Researcher: The target is a response regulator receiver domain-containing protein from Mucilaginibacter.

Target sequence: MIIPTSAVNTCIIDNNKIYAYGFKKLLSIKDLSNQVTHFDNGSEAIAHLRDPDNAQNLPDIIFLDLSMPVMDGWEFMKEFEEIKSQLGKKISVYILSSSIDSQDIDRAKNIPSISDYIFKPVDVQRLQEIFKDLQGIARQ

Starting minibinder: HQSPEERKEMLVLADEVEAALWAGVAEVEKLMKEEGVKDKEIKGMAKKLKKKIRTTMKQARKDFTVAEVKFFGQQARELIKLLVIIIRDDN

Structure prediction before any mutation:
Amino acid sequence: MIIPTSAVNTCIIDNNKIYAYGFKKLLSIKDLSNQVTHFDNGSEAIAHLRDPDNAQNLPDIIFLDLSMPVMDGWEFMKEFEEIKSQLGKKISVYILSSSIDSQDIDRAKNIPSISDYIFKPVDVQRLQEIFKDLQGIARQ
Amino acid sequence: HQSPEERKEMLVLADEVEAALWAGVAEVEKLMKEEGVKDKEIKGMAKKLKKKIRTTMKQARKDFTVAEVKFFGQQARELIKLLVIIIRDDN
Repeated sequence: MIIPTSAVNTCIIDNNKIYAYGFKKLLSIKDLSNQVTHFDNGSEAIAHLRDPDNAQNLPDIIFLDLSMPVMDGWEFMKEFEEIKSQLGKKISVYILSSSIDSQDIDRAKNIPSISDYIFKPVDVQRLQEIFKDLQGIARQ
Repeated sequence: HQSPEERKEMLVLADEVEAALWAGVAEVEKLMKEEGVKDKEIKGMAKKLKKKIRTTMKQARKDFTVAEVKFFGQQARELIKLLVIIIRDDN
């Protein structure tokens, strides 16, 4: 057996390294994700996604923070929209943020590639529902 | 730039934020003891959080703005809450 069959690969884009580590630990405890990749900013994440050497290791889901240096979450989404059709794999994007600003929430609703806006720290039941849905989509 | 009045406001806020964060840490440590947490990664995150609070609040009193104190307080509270979730789910 050389290819995992039921696991979801996750990417976390968040400049809060301790939070990202804790989120990765939560995913491990709940056995939700096979591989978890973390980037401190949008620029590193988009470079990873664009690199053809990573075509076989693309995530199934991205959890995206909004307030990051170098390239913020909105700038990341702009770049992602430009490349997503070239990636050969559907990648679901969820905002994971502390912002309760209605402008941020409304802006996310108007971006079709954003699947939902999730408030930090995180709702574990919602997280489990998200990963269950992804496993169901992958089987269809 | 920060006026003397803005600095006084920042120092009051820093005291309030730090007190709330240490209260949150105390809650995390109490929960870790009650749940019998042995996981080194969880304990390590708690240790890193405590160090980050101490060093950042020391630096904040030197040169943070009110906005920077609020932002750090928010990030630290997020991690405190996440640790509580992790500790309760690990059992």

Modeller: All structures and binding outcomes here are computed predictions, not measurements.

Researcher: Is this binder improved by I86H?

Modeller: It appears not; predicted binding is far worse. In the parent, Ile86 on helix 3 rests against the target's Gly22, Lys25 and Leu26. With histidine, the candidate cannot be placed reliably, so its contacts are unknown. A polar ring probably suits this close, largely nonpolar spot poorly.

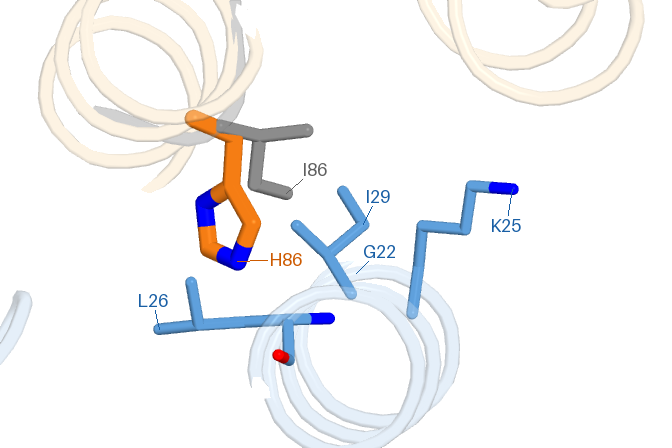
I86H overlaid on the parent's pose near target Gly22, Lys25 and Leu26, with the old side chain gray, the new one orange and target residues blue. The close-ups each come from a single predicted structure, whose polar contacts are dashed; the discussion ignores those that don't recur across predictions.

Researcher: Tell me what E78Y does to affinity for the target.

Modeller: It sharply lowers predicted affinity. Glu78, on binder helix 3, lies against the target's Tyr19, hydrogen-bonds to Ser98 and forms a salt bridge with Lys120. No dependable bound arrangement emerges for tyrosine. Either the lost charge or the bulky ring could be responsible, and this candidate cannot separate them.

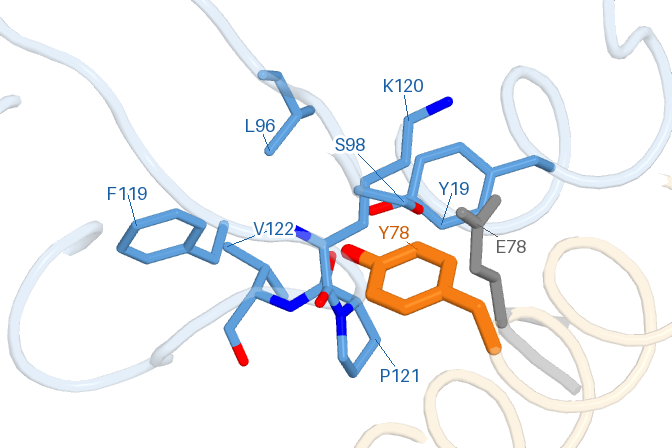
E78Y overlaid on the parent's pose, among target Tyr19, Ser98, Lys120 and Pro121.

Researcher: How would M45S change the binder's engagement with the target?

Modeller: It is predicted to weaken engagement, so the starting design remains the parent. Met45 reaches from binder helix 2 across the target's Tyr21, Gly22 and Lys25, whereas serine only grazes Tyr21. Binder Ile85 also loses its contact with target Leu26. A short polar side chain seems unable to cover the surface that methionine buries.

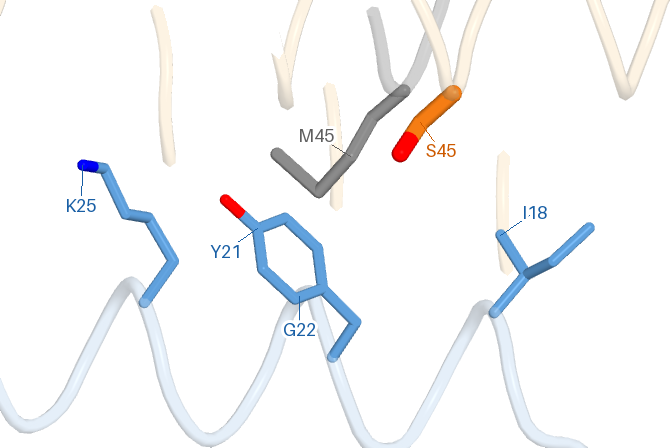
M45S beside target Ile18, Tyr21, Gly22 and Lys25.

Researcher: How would you characterise the impact of D90E on the bound state?

Modeller: The modelled bound state is about as stable as before. Asp90, near the end of binder helix 3, leans on target Ile29, and glutamate just brushes it. Lengthening an acid presumably offers little to a hydrophobic neighbour.

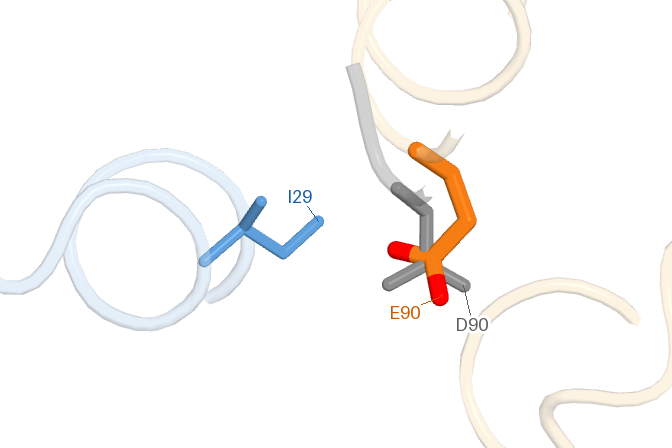
D90E next to target Ile29.

Researcher: Is the binder improved by I86L?

Modeller: It appears so; predicted binding improves, and this candidate becomes the parent. Leucine meets the same target residues as isoleucine, Gly22, Lys25 and Leu26, so the contacts alone don't explain the gain. Moving the branch farther from the backbone may fit the space over the glycine better, and leucine generally favors a helix.

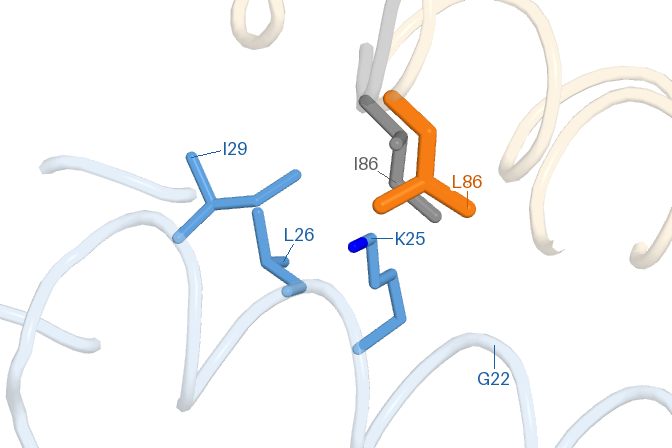
I86L facing target Gly22, Lys25, Leu26 and Ile29.

Researcher: Tell me what D89E does to affinity.

Modeller: It raises predicted affinity, and the edit joins I86L in the parent. Asp89 on binder helix 3 touches target Lys30 and pairs with its charge. Glutamate keeps that salt bridge and also reaches the target's Leu26 and Val124, while binder Ile42 gains contact with target Lys25. The extra methylene likely adds nonpolar packing without sacrificing the charge pair.

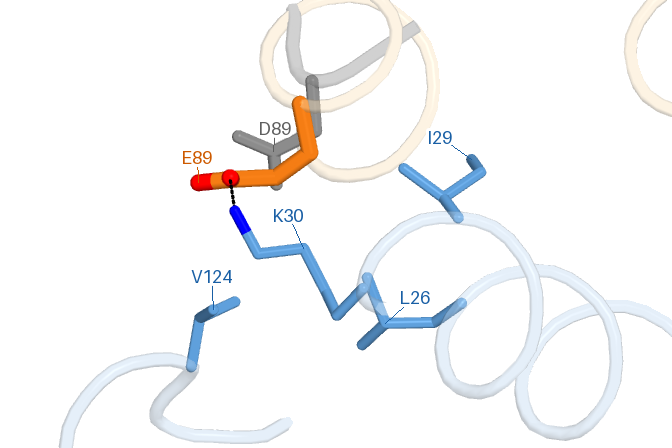
D89E among target Leu26, Ile29, Lys30 and Val124.

Researcher: How would L79V change engagement with the target?

Modeller: It strengthens modelled engagement and is carried into the parent. Both side chains sit on binder helix 3 against the target's Ile18 and Tyr19. The differences lie elsewhere: binder Gln75 gains a hydrogen bond to target Asn15, plus packing and a backbone hydrogen bond with Asn16, while binder Ile42 loses target Lys25. Valine may let this stretch of helix settle closer to the target's loop.

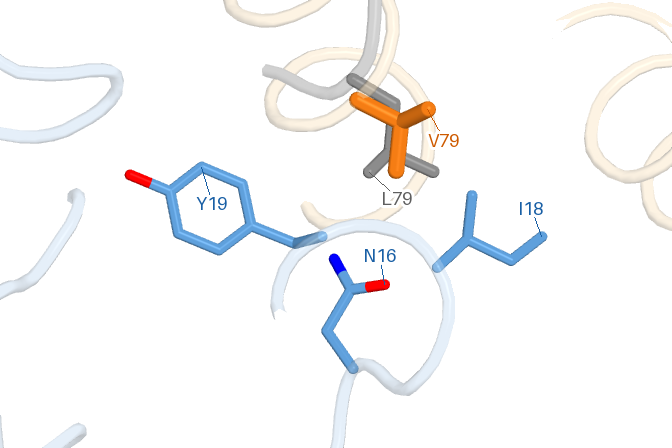
L79V near target Asn16, Ile18 and Tyr19.

Researcher: How would you characterise the impact of K48V on the bound state?

Modeller: Its computed stability is essentially unaltered, so the parent keeps lysine. Lys48 on binder helix 2 lies against target Ile18, and valine does too. That contact probably relies on lysine's hydrocarbon stem, which valine can stand in for.

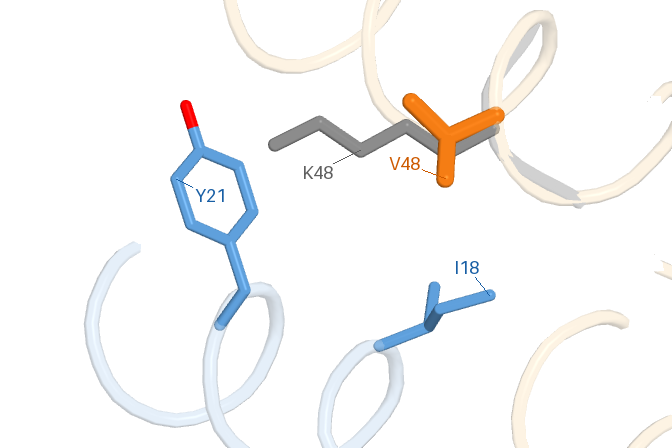
K48V beside target Ile18 and Tyr21.

Researcher: Is the binder improved by E78V?

Modeller: It appears not; predicted binding hardly changes. In this parent, Glu78 hydrogen-bonds to the target's Asn16 and Ser98 and pairs with Lys120. Valine gives up those polar interactions but still sits against Tyr19 and Lys120, while binder Leu82 loses target Phe23. The charge looks dispensable, which suggests that bulk is tyrosine's problem, although that candidate has a different parent.

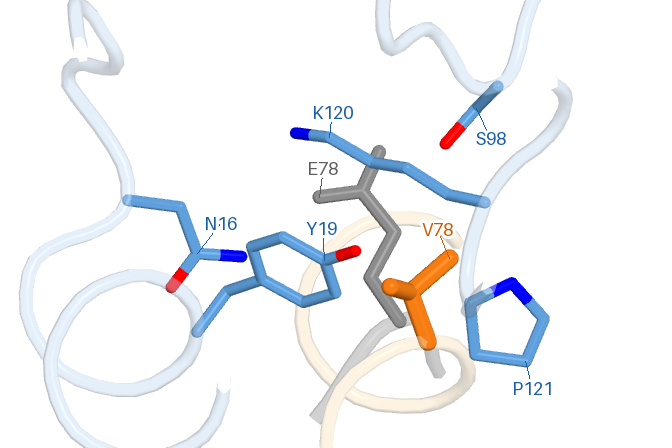
E78V among target Asn16, Tyr19, Ser98 and Lys120.

Researcher: Tell me what E41D does to affinity for the target.

Modeller: It leaves predicted affinity about the same. Glu41 on binder helix 2 contacts the target's Tyr21 and Lys25, forming a salt bridge with the lysine. Aspartate preserves all this and adds a hydrogen bond to Tyr21. That bond may bring little because it replaces hydrogen bonds to water.

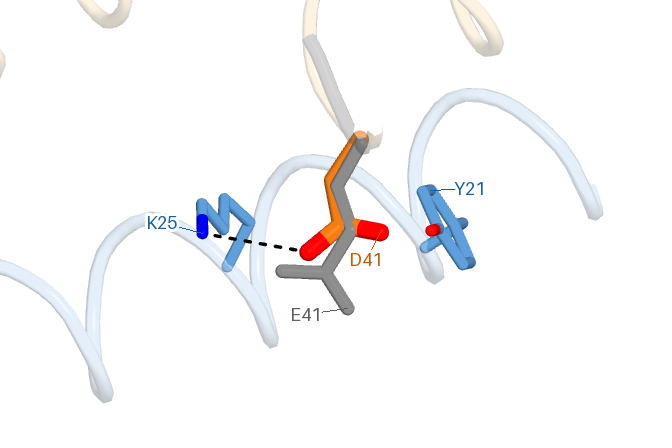
E41D facing target Tyr21 and Lys25.

Researcher: How would D90S change the binder's engagement?

Modeller: Engagement is expected to stay much as it is. Binder Asp90 only skims target Ile29 in the current parent, and serine does likewise. With no salt bridge to the target at stake, removing the charge seems to cost nothing.

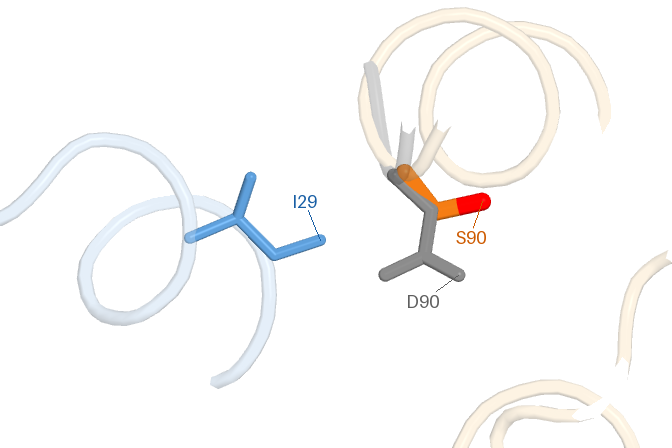
D90S next to target Ile29.

Researcher: What is the impact of E78D on the bound state?

Modeller: Its predicted stability is practically unaltered. The shorter acid retains contact with the target's Tyr19 and Lys120 and the hydrogen bond to Ser98, but loses the Asn16 hydrogen bond and the Lys120 salt bridge. This again suggests that the bridge contributes little overall.

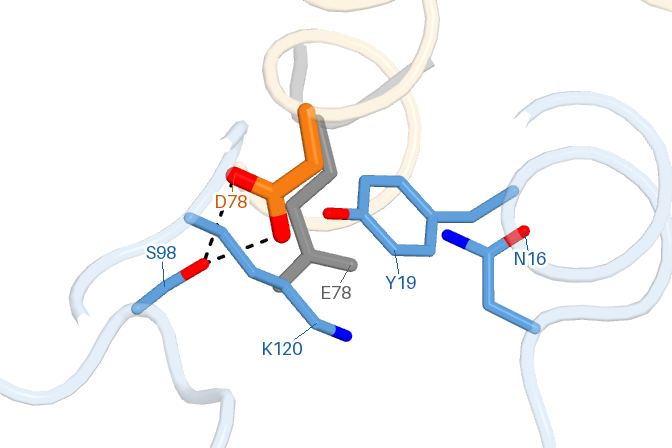
E78D near target Asn16, Tyr19, Ser98 and Lys120.

Researcher: Does K81S improve the binder?

Modeller: Apparently not; modelled binding stays level. Lys81 on binder helix 3 rests on Pro121 in a target loop, and serine still touches that proline. Lysine's length and positive tip therefore seem unnecessary here.

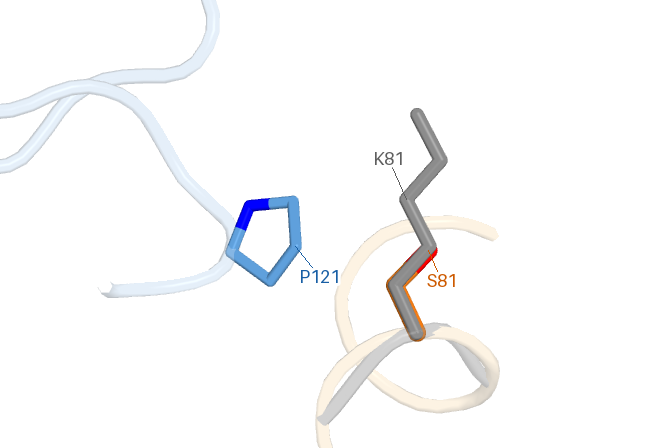
K81S beside target Pro121.

Researcher: Tell me what E78T does to affinity.

Modeller: It leaves computed affinity roughly unchanged. Threonine keeps the hydrogen bond to target Ser98 and nestles against Tyr19, Lys120 and now Pro121, without glutamate's salt bridge or its bond to Asn16. Binder Gln75 loses its hydrogen bond to target Asn15, and binder Leu82 its contact with target Phe23. The site appears to accept modestly sized side chains of quite different polarity.

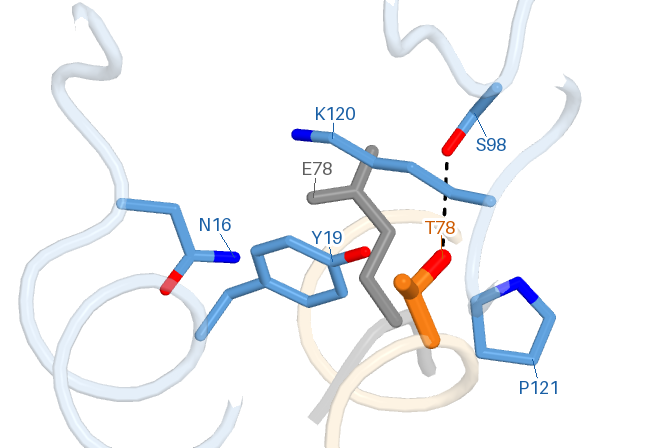
E78T among target Tyr19, Ser98, Lys120 and Pro121.

Researcher: How would K48M change engagement with the target?

Modeller: It makes no clear difference to predicted engagement. Methionine keeps lysine's contact with target Ile18 and extends to Tyr21. Its flexible, nonpolar chain suits both neighbours, but perhaps buries too little extra surface to matter.

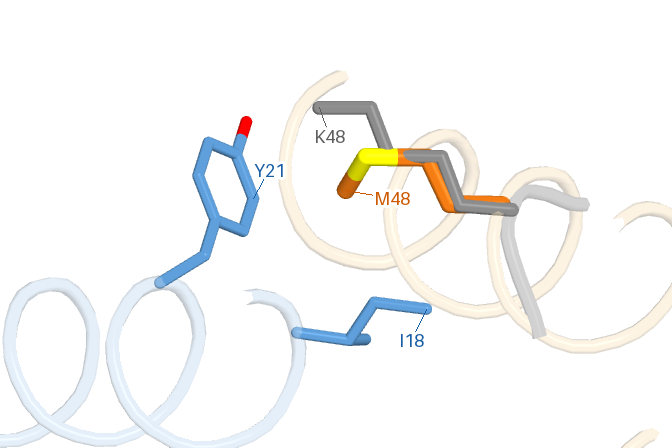
K48M near target Ile18 and Tyr21.

Researcher: How would you characterise the impact of K48E on the bound state?

Modeller: The bound state is predicted to be about equally stable. Glutamate reverses the charge and reduces the packing against target Ile18 to a glancing touch. Together with valine and methionine, this implies that little depends on binder position 48.

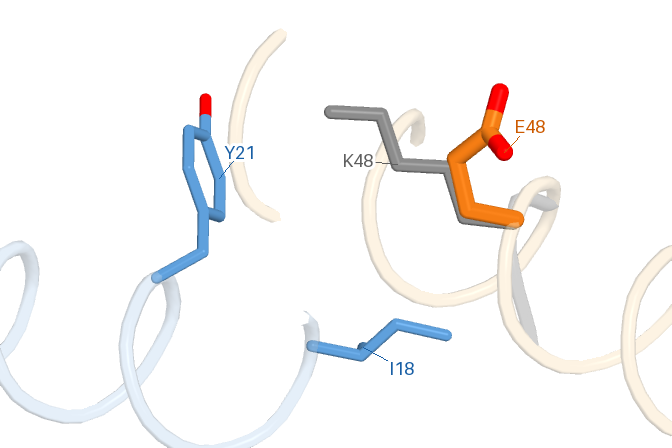
K48E alongside target Ile18 and Tyr21.

Researcher: Is this binder improved by V79I?

Modeller: It appears not; predicted binding is much the same, and valine stays. Isoleucine retains the contacts with target Ile18 and Tyr19 and adds Asn16. It is as large as leucine yet fares like valine, so branching next to the backbone may explain valine's advantage better than small size does.

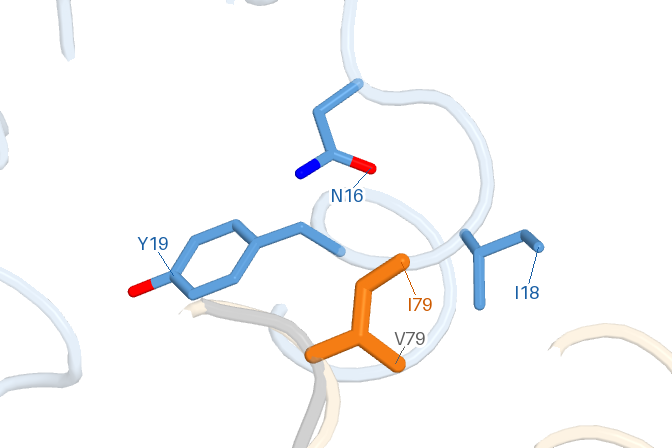
V79I facing target Asn16, Ile18 and Tyr19.

Researcher: Which candidate is best overall?

Modeller: The one carrying L79V/I86L/D89E. It is predicted to bind far better than the starting design, and its interface is modelled with confidence.

Its sequence: HQSPEERKEMLVLADEVEAALWAGVAEVEKLMKEEGVKDKEIKGMAKKLKKKIRTTMKQARKDFTVAEVKFFGQQAREVIKLLVILIREDN

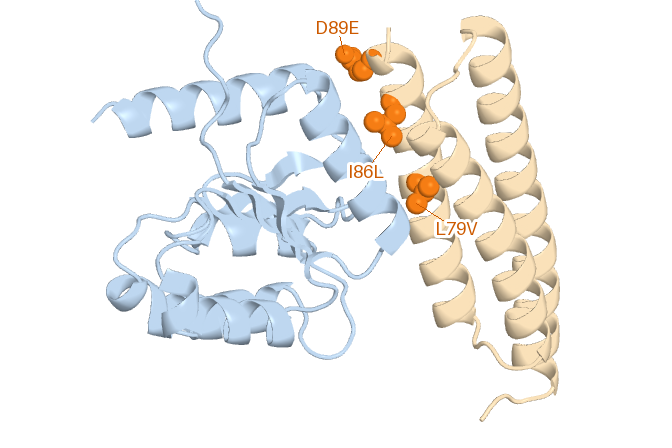
The whole final complex, with the target pale blue, the binder pale orange and the L79V/I86L/D89E side chains as orange spheres.

Researcher: What does this target want from a binder?

Modeller: The predictions favor nonpolar side chains along the target helix bearing Ile18, Tyr19, Gly22 and Leu26. On the binder, that means a long one such as methionine at 45, valine or isoleucine at 79, and leucine at 86. Binder Leu82 and Ile85 complete this surface, though no candidate varies them.

Around that core, they favor glutamate at binder position 89, long enough to pack while pairing with target Lys30. Either acid serves at binder position 41, which joins Asp39 in pairing with target Lys25. Binder position 78 accepts glutamate, aspartate, threonine or valine, and positions 48, 81 and 90 tolerate the replacements considered.

The predictions argue against histidine at 86, tyrosine at 78 and serine at 45, which suggests keeping rings out of close-fitting sites and preserving hydrophobic coverage of the target helix.